# Minibinder design against WhiB

The target was the transcriptional regulator WhiB from Actinopolyspora mortivallis.

Target sequence: MDTMSTDWQHRASCRDQDPELFFPVSEVGPGAQQVQRAKAVCASCPVRSECLAYAQSHGLDFGIFGGMTPDERRKSARRARRSTASNGAQSSTARQ

Starting binder sequence: PREEMARLAKRLIKASTDLIAIRAAEVQLRRFERDPSERAARRLMKELVAASRGAKDSEEAREILRRLEALVQ

Backbone model:
Amino acid sequence: MDTMSTDWQHRASCRDQDPELFFPVSEVGPGAQQVQRAKAVCASCPVRSECLAYAQSHGLDFGIFGGMTPDERRKSARRARRSTASNGAQSSTARQ
Amino acid sequence: PREEMARLAKRLIKASTDLIAIRAAEVQLRRFERDPSERAARRLMKELVAASRGAKDSEEAREILRRLEALVQ
């Protein structure tokens, strides 16, 4: 699969940044600001969706990819597997 | 064993073409070199396994990974 290979990675905006920015130790305290800075870089990335798909398909559990933390990606993956389930219909439009 | 683990980690990272996995492994390698604990070694090992999947020469990557696993074990 061409787009799921590593070719698109050369276009990622995060390549110009210190890698540590995208691997916060914690999402709270100083880590919360680091997460927001990393997300801002990802938000402007032309391959953000490819990056997120890569992280989801490989089950990455460390680092911010596609603008999502590992926890956010895990939650998103669970919702995708259950996207047809009616449980989310009761409250889902308020949050994600 | 710390120096050899770091050396092998750098070799495996260099062998990989997966920039995402490389960046994660580099972060954990830097942390391991600053504080070479068992926990840091396990975190590094996890990311090196991921990086090995991006290696074009999978035989080389598997050999390096086996040597790394022996050091962590």
């Amino acid at each position: 699969m061409d787009t799921m290979s590593t070719d698109w990675q050369h276009r990622a905006s995060c390549r110009d940044q210190d890698p540590e920015l995208f691997f916060p130790v914690s999402e709270v305290g100083p880590g919360a600001q680091q997460v927001q800075r990393a997300k801002a870089v990802c938000a402007s990335c032309p391959v953000r969706s490819e990056c997120l798909a890569y992280a989801q398909s490989h089950g990455l559990d460390f680092g911010i990819f596609g603008g999502m933390t590992p926890d956010e990606r895990r939650k998103s993956a669970r919702r995708a597997r259950r996207s047809t389930a009616s449980n989310g219909a009761q409250s889902s439009t308020a949050r994600q | 064993p710390r120096e050899e683990m770091a050396r092998l980690a750098k070799r495996l990272i260099k062998a990989s073409t997966d920039l995402i996995a490389i960046r994660a492994a580099e972060v954990q390698l830097r942390r391991f070199e600053r504080d070479p604990s068992e926990r840091a070694a396990r975190r590094l090992m996890k990311e090196l396994v991921a990086a090995s999947r991006g290696a074009k020469d999978s035989e080389e990557a598997r050999e390096i990974l086996r040597r790394l696993e022996a050091l962590v074990q």

All structures and outcomes below were computed, with each design judged at its predicted interface, and none was measured.

Candidate 1. Introducing A24N, A50K, E60R and E69A was predicted to lower binding. Binder Ala24 had rested against the target's Phe23 and Phe62, while the other mutated positions had no regular contact. The candidate could not be placed reliably on the target. A larger, polar asparagine may have suited those aromatic rings poorly, though no mutation was tested alone. The starting sequence remained the working design.

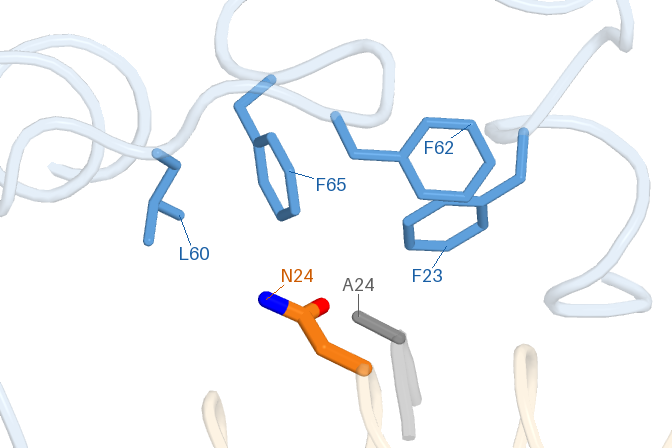
A24N near target Phe23, Leu60, Phe62 and Phe65, with the old side chain in gray, the new one in orange and target residues in blue. In every panel, a dashed line is a polar contact in that particular model; some don't hold up in repeat predictions, and the text doesn't count them.

Candidate 2. Applied to the working design, R11Q and K46R were predicted to be binding-neutral. Binder position 11, in helix 1, stayed clear of the target. In helix 3, Arg46 formed the same salt bridge to target Asp61 as the lysine had, so either positive side chain seemed to serve. Neither mutation was kept.

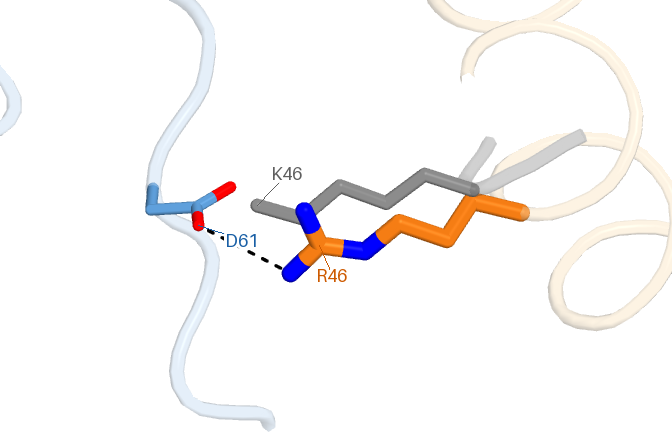
K46R beside target Asp61.

Candidate 3. For E26D and Q28R, the computed call was no real difference. Binder Glu26 had only grazed target Pro19, and the shorter aspartate lost that touch. Arg28 lay against target Phe62 as the glutamine had, and binder Leu19 picked up a contact with target His10. The working design was unchanged.

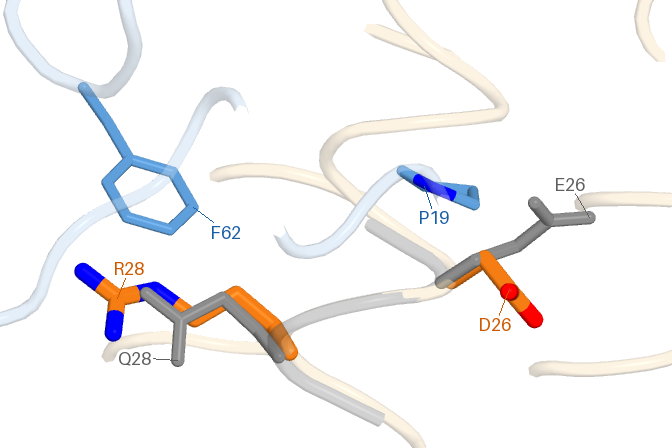
Q28R and E26D with target Pro19 and Phe62.

Candidate 4. Introducing L19R and R23E was expected to weaken binding. In helix 2, binder Leu19 had touched target Gln9 and shared a backbone hydrogen bond with it. Binder Arg23 had hydrogen-bonded to the backbone of target Cys14 and leaned on Pro19 and Phe23. The candidate had no dependable placement, possibly because glutamate cannot donate a hydrogen bond to a backbone carbonyl as arginine can. Both mutations were dropped.

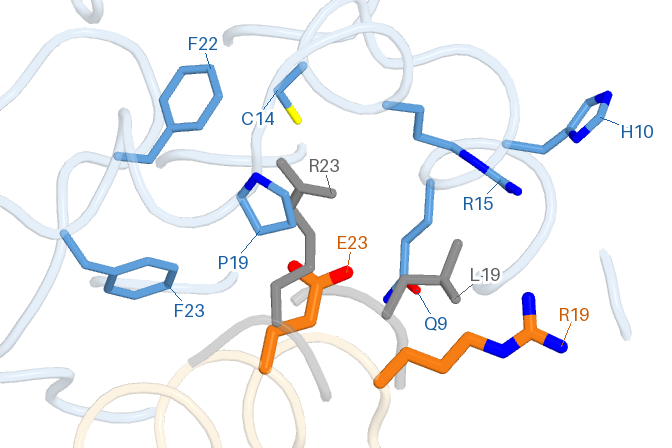
R23E and L19R among target Gln9, His10, Cys14, Arg15, Pro19, Phe22 and Phe23.

Candidate 5. On the working design, D18V, A24R, K46L and E47Q disfavored binding in the prediction. No trustworthy complex emerged. Valine could not reproduce the hydrogen bond from binder Asp18 to target Tyr54, nor leucine the salt bridge from binder Lys46 to target Asp61. Arg24 added bulk where alanine had met the target's phenylalanines. Any of these could have masked the effect of removing the charge at binder position 47, and the set was discarded.

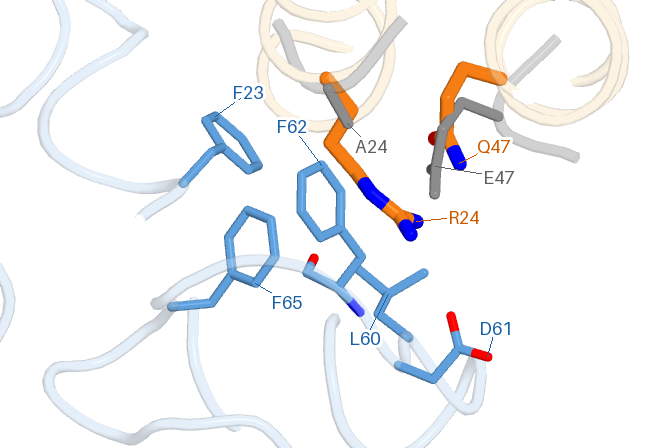
A24R and E47Q near target Phe23, Leu60, Asp61, Phe62 and Phe65.

Candidate 6. For L19M and E47M, the predicted call was much better. Binder Glu47 had held a negative charge close to target Asp61. Met47 removed that charge, kept the contact with target Phe62 and reached Leu60, while binder Met19 retained the backbone hydrogen bond to target Gln9. Binder Ala21 gained a backbone hydrogen bond to target Tyr54, and binder Arg23 and Arg43 met target Arg15 and Phe62, respectively. The Lys46 salt bridge and the contact of binder Ile20 with target Phe65 were lost. Trading repulsion for hydrophobic contact was a plausible source of the gain, although the mutations were not separated. This became the working design.

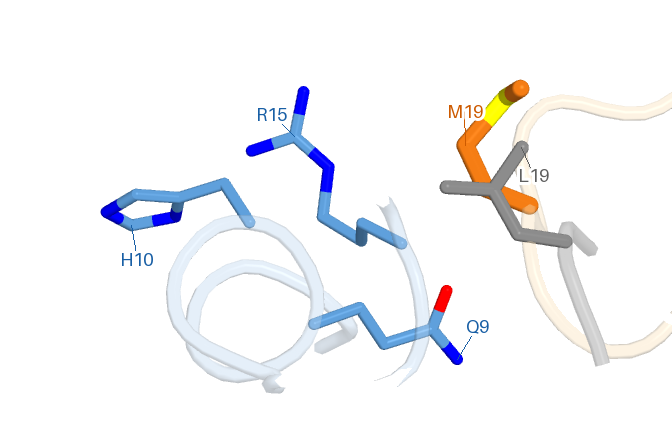
L19M with target Gln9, His10 and Arg15.

Candidate 7. Introducing V27K and R31D was predicted to reduce binding. Binder Lys27 formed a salt bridge to target Glu20 but gave up the valine's contact with Pro19. Binder Arg31 had bridged to that same glutamate and engaged both the backbone and the surface of target Phe23. Asp31 lost all of this and set a like charge beside Glu20, which the new bridge apparently could not offset. The pair was not kept.

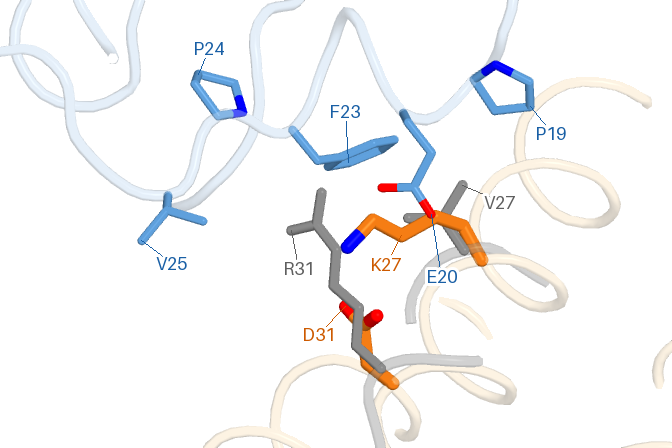
V27K and R31D facing target Pro19, Glu20, Phe23, Pro24 and Val25.

Candidate 8. Applied to the working design, I20M and R53K favored predicted binding. Binder Met20 kept the isoleucine's contacts with target Trp8, Gln9 and Tyr54 and also reached Phe65. Binder Lys53 only brushed target His58, to which the arginine had hydrogen-bonded. Since that contact thinned, the flexible methionine's fit among the aromatic rings seemed the likelier benefit. Both mutations were carried forward.

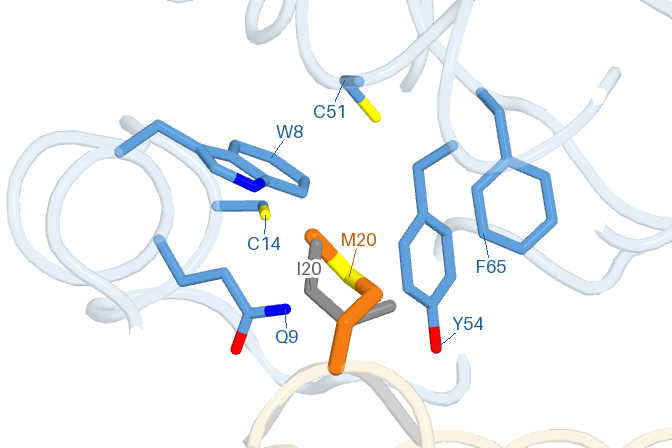
I20M among target Trp8, Gln9, Cys14, Cys51, Tyr54 and Phe65.

Candidate 9. For D18E, A21I, K46T and K53R, the computed call was much worse. Binder Glu18 kept the hydrogen bond to target Tyr54 and touched Thr6, but lost the aspartate's bond to Gln9. Binder Ile21 pressed against Tyr54 without alanine's backbone hydrogen bond, and Thr46 lost the lysine's bond to the backbone of target Gly59. Binder Arg53 regained contact with target His58, yet Met20 left target Tyr54 and Met47 left target Leu60. The larger side chains around Tyr54 may have shifted the binder, and none of the mutations was retained.

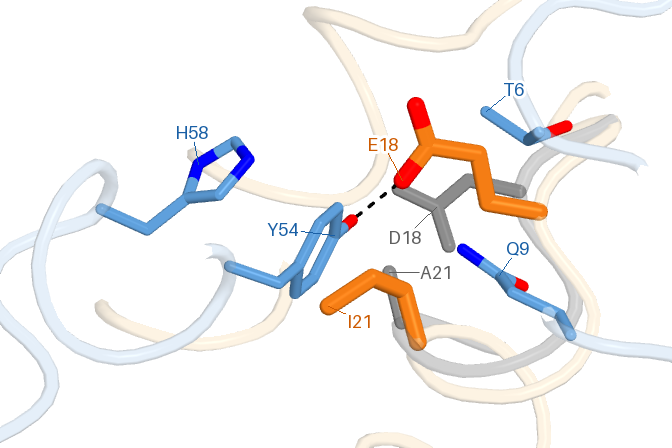
D18E and A21I with target Thr6, Gln9, Tyr54 and His58.

Candidate 10. Introducing M20L, R30Q, R31M and M47R was expected to lower binding sharply, and the candidate found no reliable position on the target. Binder Arg30 and Arg31 had each formed a salt bridge with target Glu20, which neither replacement could do. Arg47 put a charge where methionine had covered target Leu60 and Phe62, and binder position 20 changed shape too. The damage could not be assigned to any one mutation, and the working design stood.

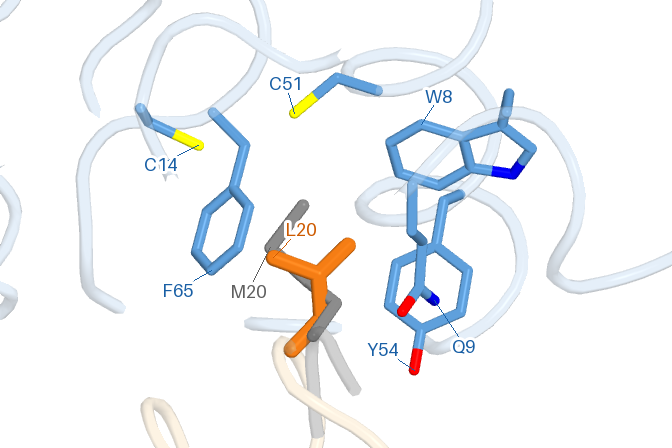
M20L near target Trp8, Gln9, Cys14, Cys51, Tyr54 and Phe65.

Candidate 11. On the working design, D18E, R23E, R31H and R43K strongly disfavored binding in the model. Binder Arg23 had hydrogen-bonded to the backbone of target Cys14 and Gln17 and lain along Arg15 and Pro19, whereas Glu23 held no lasting contact. Binder His31 lost the salt bridge to target Glu20, Lys43 only skimmed target Phe62, and Glu18 again missed target Gln9. The replacements seemed to lack arginine's reach and bonding capacity, and the set was dropped.

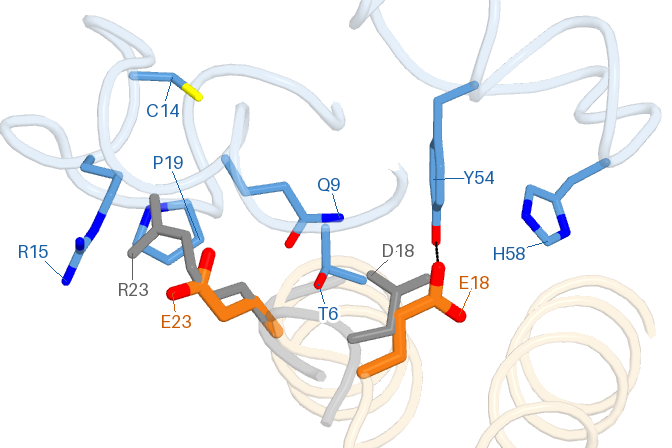
D18E and R23E with target Thr6, Gln9, Cys14, Arg15, Pro19, Tyr54 and His58.

Candidate 12. For M20L and R23S, the predicted call was worse. Binder Leu20 kept all of the methionine's target partners. Binder Ser23 still touched target Pro19 but lost the contact with Arg15 and the backbone hydrogen bonds to Cys14 and Gln17. The bond between binder Ala21 and target Tyr54 also disappeared. The contacts pointed more to the short serine than to the leucine, and neither was kept.

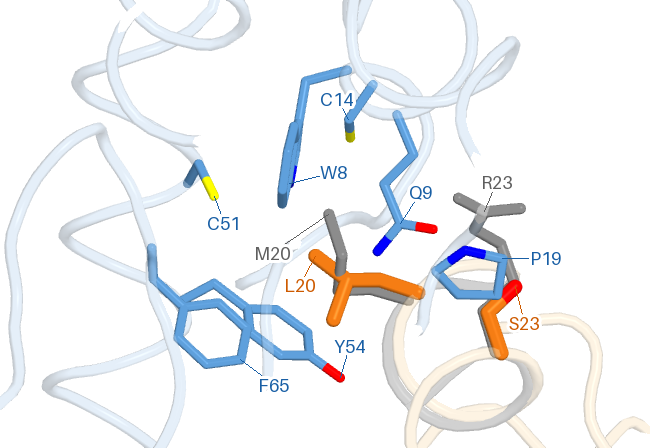
M20L and R23S among target Trp8, Gln9, Cys14, Pro19, Cys51, Tyr54 and Phe65.

Candidate 13. Introducing R30K and R43S was predicted to weaken binding greatly. Binder Lys30 preserved the salt bridge to target Glu20, but neighboring Arg31 lost its own. Binder Ser43 scarcely reached target Phe62, against which the arginine had rested, while binder Lys46 regained a bridge to target Asp61. Poorer cover of Phe62 and a looser hold on Glu20 may both have contributed. The working design was unchanged.

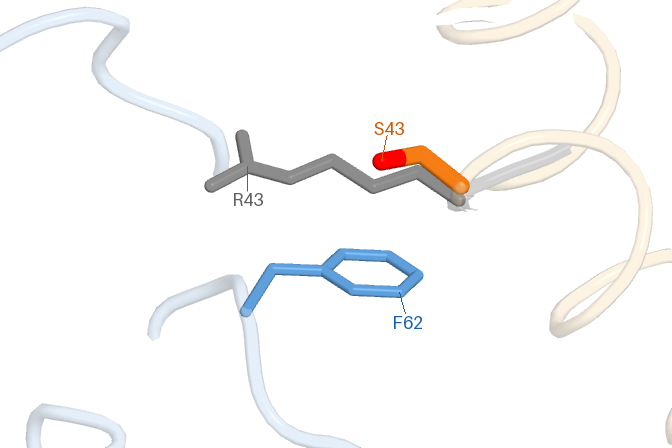
R43S beside target Phe62.

Candidate 14. Applied to the working design, Q28M and R43E were about binding-neutral in the prediction. Binder Met28 stayed on target Phe62 and added Phe23. Binder Glu43 also kept contact with Phe62 despite the reversed charge, which suggested that covering the ring mattered more there than being positive. With no clear gain, the pair was not adopted.

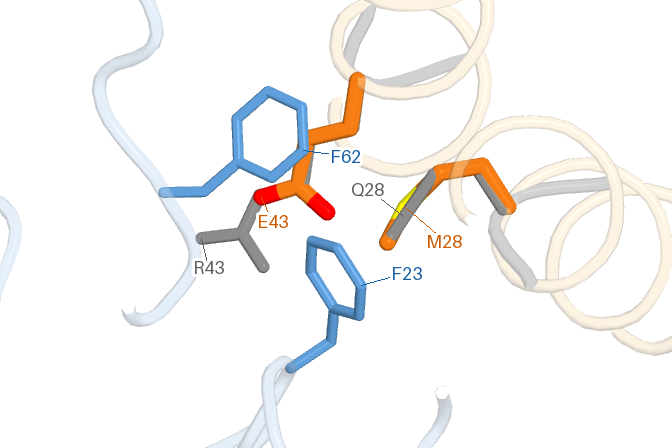
Q28M and R43E with target Phe23 and Phe62.

Candidate 15. For A21L and A50Q, the computed call was much worse. Binder Leu21 touched target Leu60 and lost the backbone hydrogen bond to Tyr54, while binder Gln50 met target Phe62 instead of His58. Hydrogen bonds from binder Met20 to target Gln9 and from binder Arg23 to target Gln17 vanished, as did the contact of binder Gln28 with Phe62. New salt bridges, from binder Arg30 and Lys46 to target Asp18 and Asp61, did not make up for this. The added bulk appeared to have reseated the binder, and both mutations were dropped.

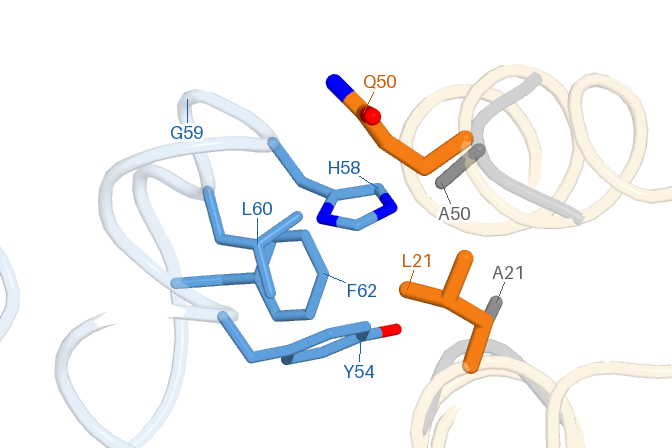
A50Q and A21L near target Tyr54, His58, Gly59, Leu60 and Phe62, with the old binder superposed on the new pose.

Candidate 16. Introducing D18R, M19L, R42N and K53R was expected to lower binding substantially. The prediction gave no credible arrangement of the chains. Binder Arg18 replaced the short, acidic side chain that had bonded to target Gln9 and Tyr54, and Asn42 could not repeat the arginine's salt bridge to target Asp61. These were plausible causes, though neither was isolated. The candidate was set aside.

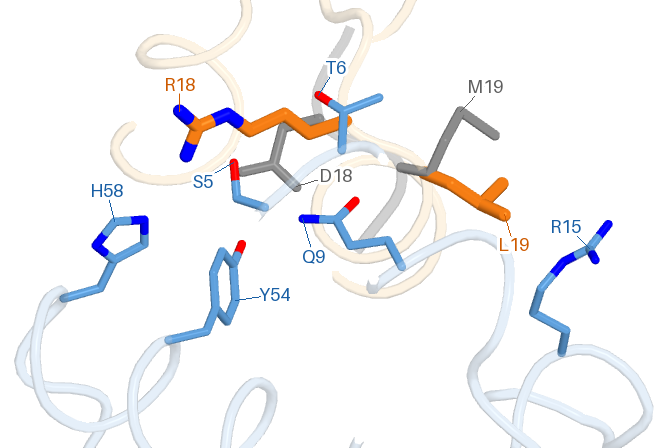
D18R and M19L near target Ser5, Thr6, Gln9, Arg15, Tyr54 and His58.

Candidate 17. On the working design, M19L, F32L, A50R and K53R disfavored predicted binding. Binder Leu19 kept its backbone bond to target Gln9 and added contact with Gln9 and Arg15. Binder Arg50 stayed against target His58, while Leu32 and Arg53 made no consistent contact. Elsewhere, binder Met20 traded target Phe65 for Cys14, Ala21 lost its bond to target Tyr54, and Lys46 left target Phe62. These indirect losses fitted the decline better than the contacts at the mutated sites did. Nothing was carried forward.

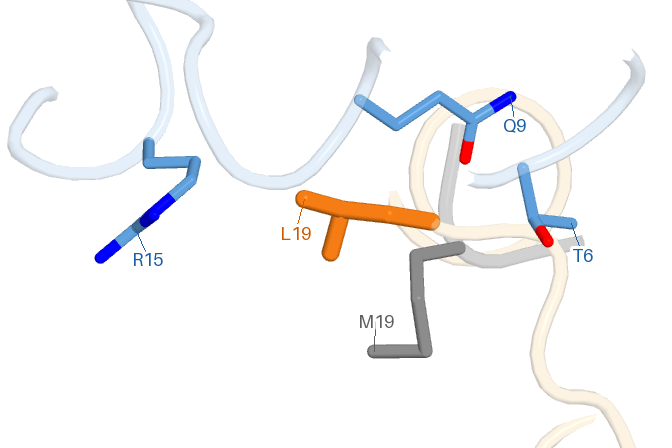
M19L with target Thr6, Gln9 and Arg15.

Candidate 18. For M20I and M47E, both returns to starting residues, the predicted call was much worse. Binder Ile20 touched the same target residues as methionine but lost the backbone bond to Gln9. Binder Glu47 left target Leu60 and again sat close to Asp61. Binder Lys46 recovered its bridge to Asp61 and Ala24 met target Phe62, but Ala21, Arg31 and Arg43 lost contacts with target Tyr54, Phe23 and Phe62, respectively. The result was consistent with charge repulsion at position 47, and both methionines stayed.

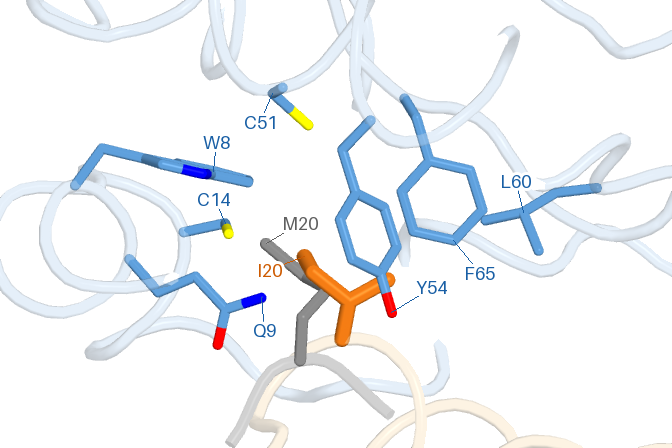
M20I among target Trp8, Gln9, Cys14, Cys51, Tyr54, Leu60 and Phe65.

Candidate 19. Introducing T17G, A24G, R42Y and A50V was predicted to raise binding. Binder Val50 kept alanine's contact with target His58 and extended to Tyr54. Binder Tyr42 replaced a salt bridge to target Asp61 with a hydrogen bond and close contact. Binder Gly17, like the threonine, only grazed target Thr6, Gly24 eased off target Phe23, and Met20 gained target Cys14. A compact hydrophobic group at position 50 may have helped, but the credit belonged to the whole set, which became the working design.

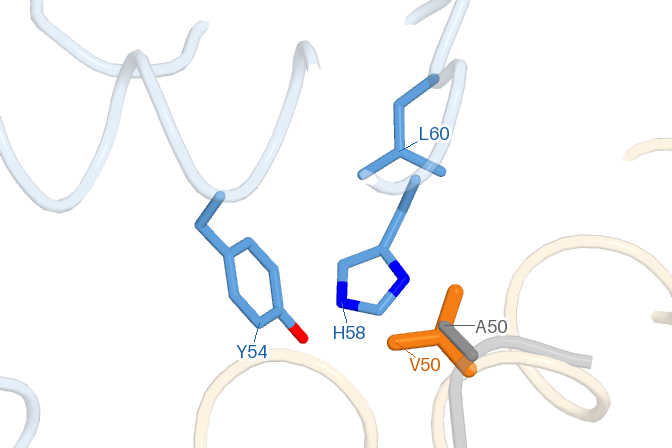
A50V with target Tyr54, His58 and Leu60.

Candidate 19 was the best design overall, with a confidently modelled interface and far better predicted binding than the start. It carried T17G, L19M, I20M, A24G, R42Y, E47M, A50V and R53K.

Final binder sequence: PREEMARLAKRLIKASGDMMAIRGAEVQLRRFERDPSERAAYRLMKMLVVASKGAKDSEEAREILRRLEALVQ

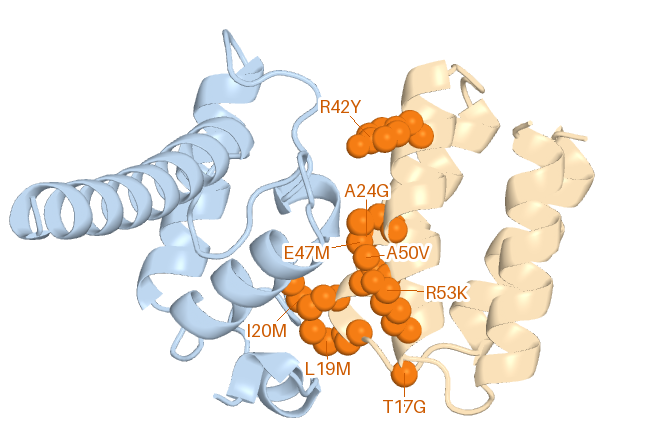
The final complex, with the target in pale blue, the binder in pale orange and side chains that differ from the start as orange spheres.

Because the mutations always came in groups, the target's preferences at single positions were inferences. Around target Gln9, Tyr54 and Phe65, the predictions favored a short hydrogen-bonding aspartate at binder position 18, methionines at 19 and 20, and a small alanine at 21 that left the backbone free to bond with Tyr54. Along the target stretch from Cys14 to Phe23, they favored arginine at binder position 23 to reach the backbone, valine at 27 against Pro19 and Phe23, and arginines at 30 and 31 to pair with Glu20.

On the target surface from His58 to Phe62, the predictions favored an uncharged, hydrophobic methionine at binder position 47, a compact valine at 50 and a partner for Asp61 at 42. Binder positions 28 and 43 tolerated different side chains that still covered Phe62, and Lys46 contributed a hydrogen bond to the Gly59 backbone. The predictions disfavored acidic residues at binder positions 31 and 47, next to target Glu20 and Asp61, along with loss of Arg23, anything larger than alanine at 21 or 24, and long polar side chains at 50.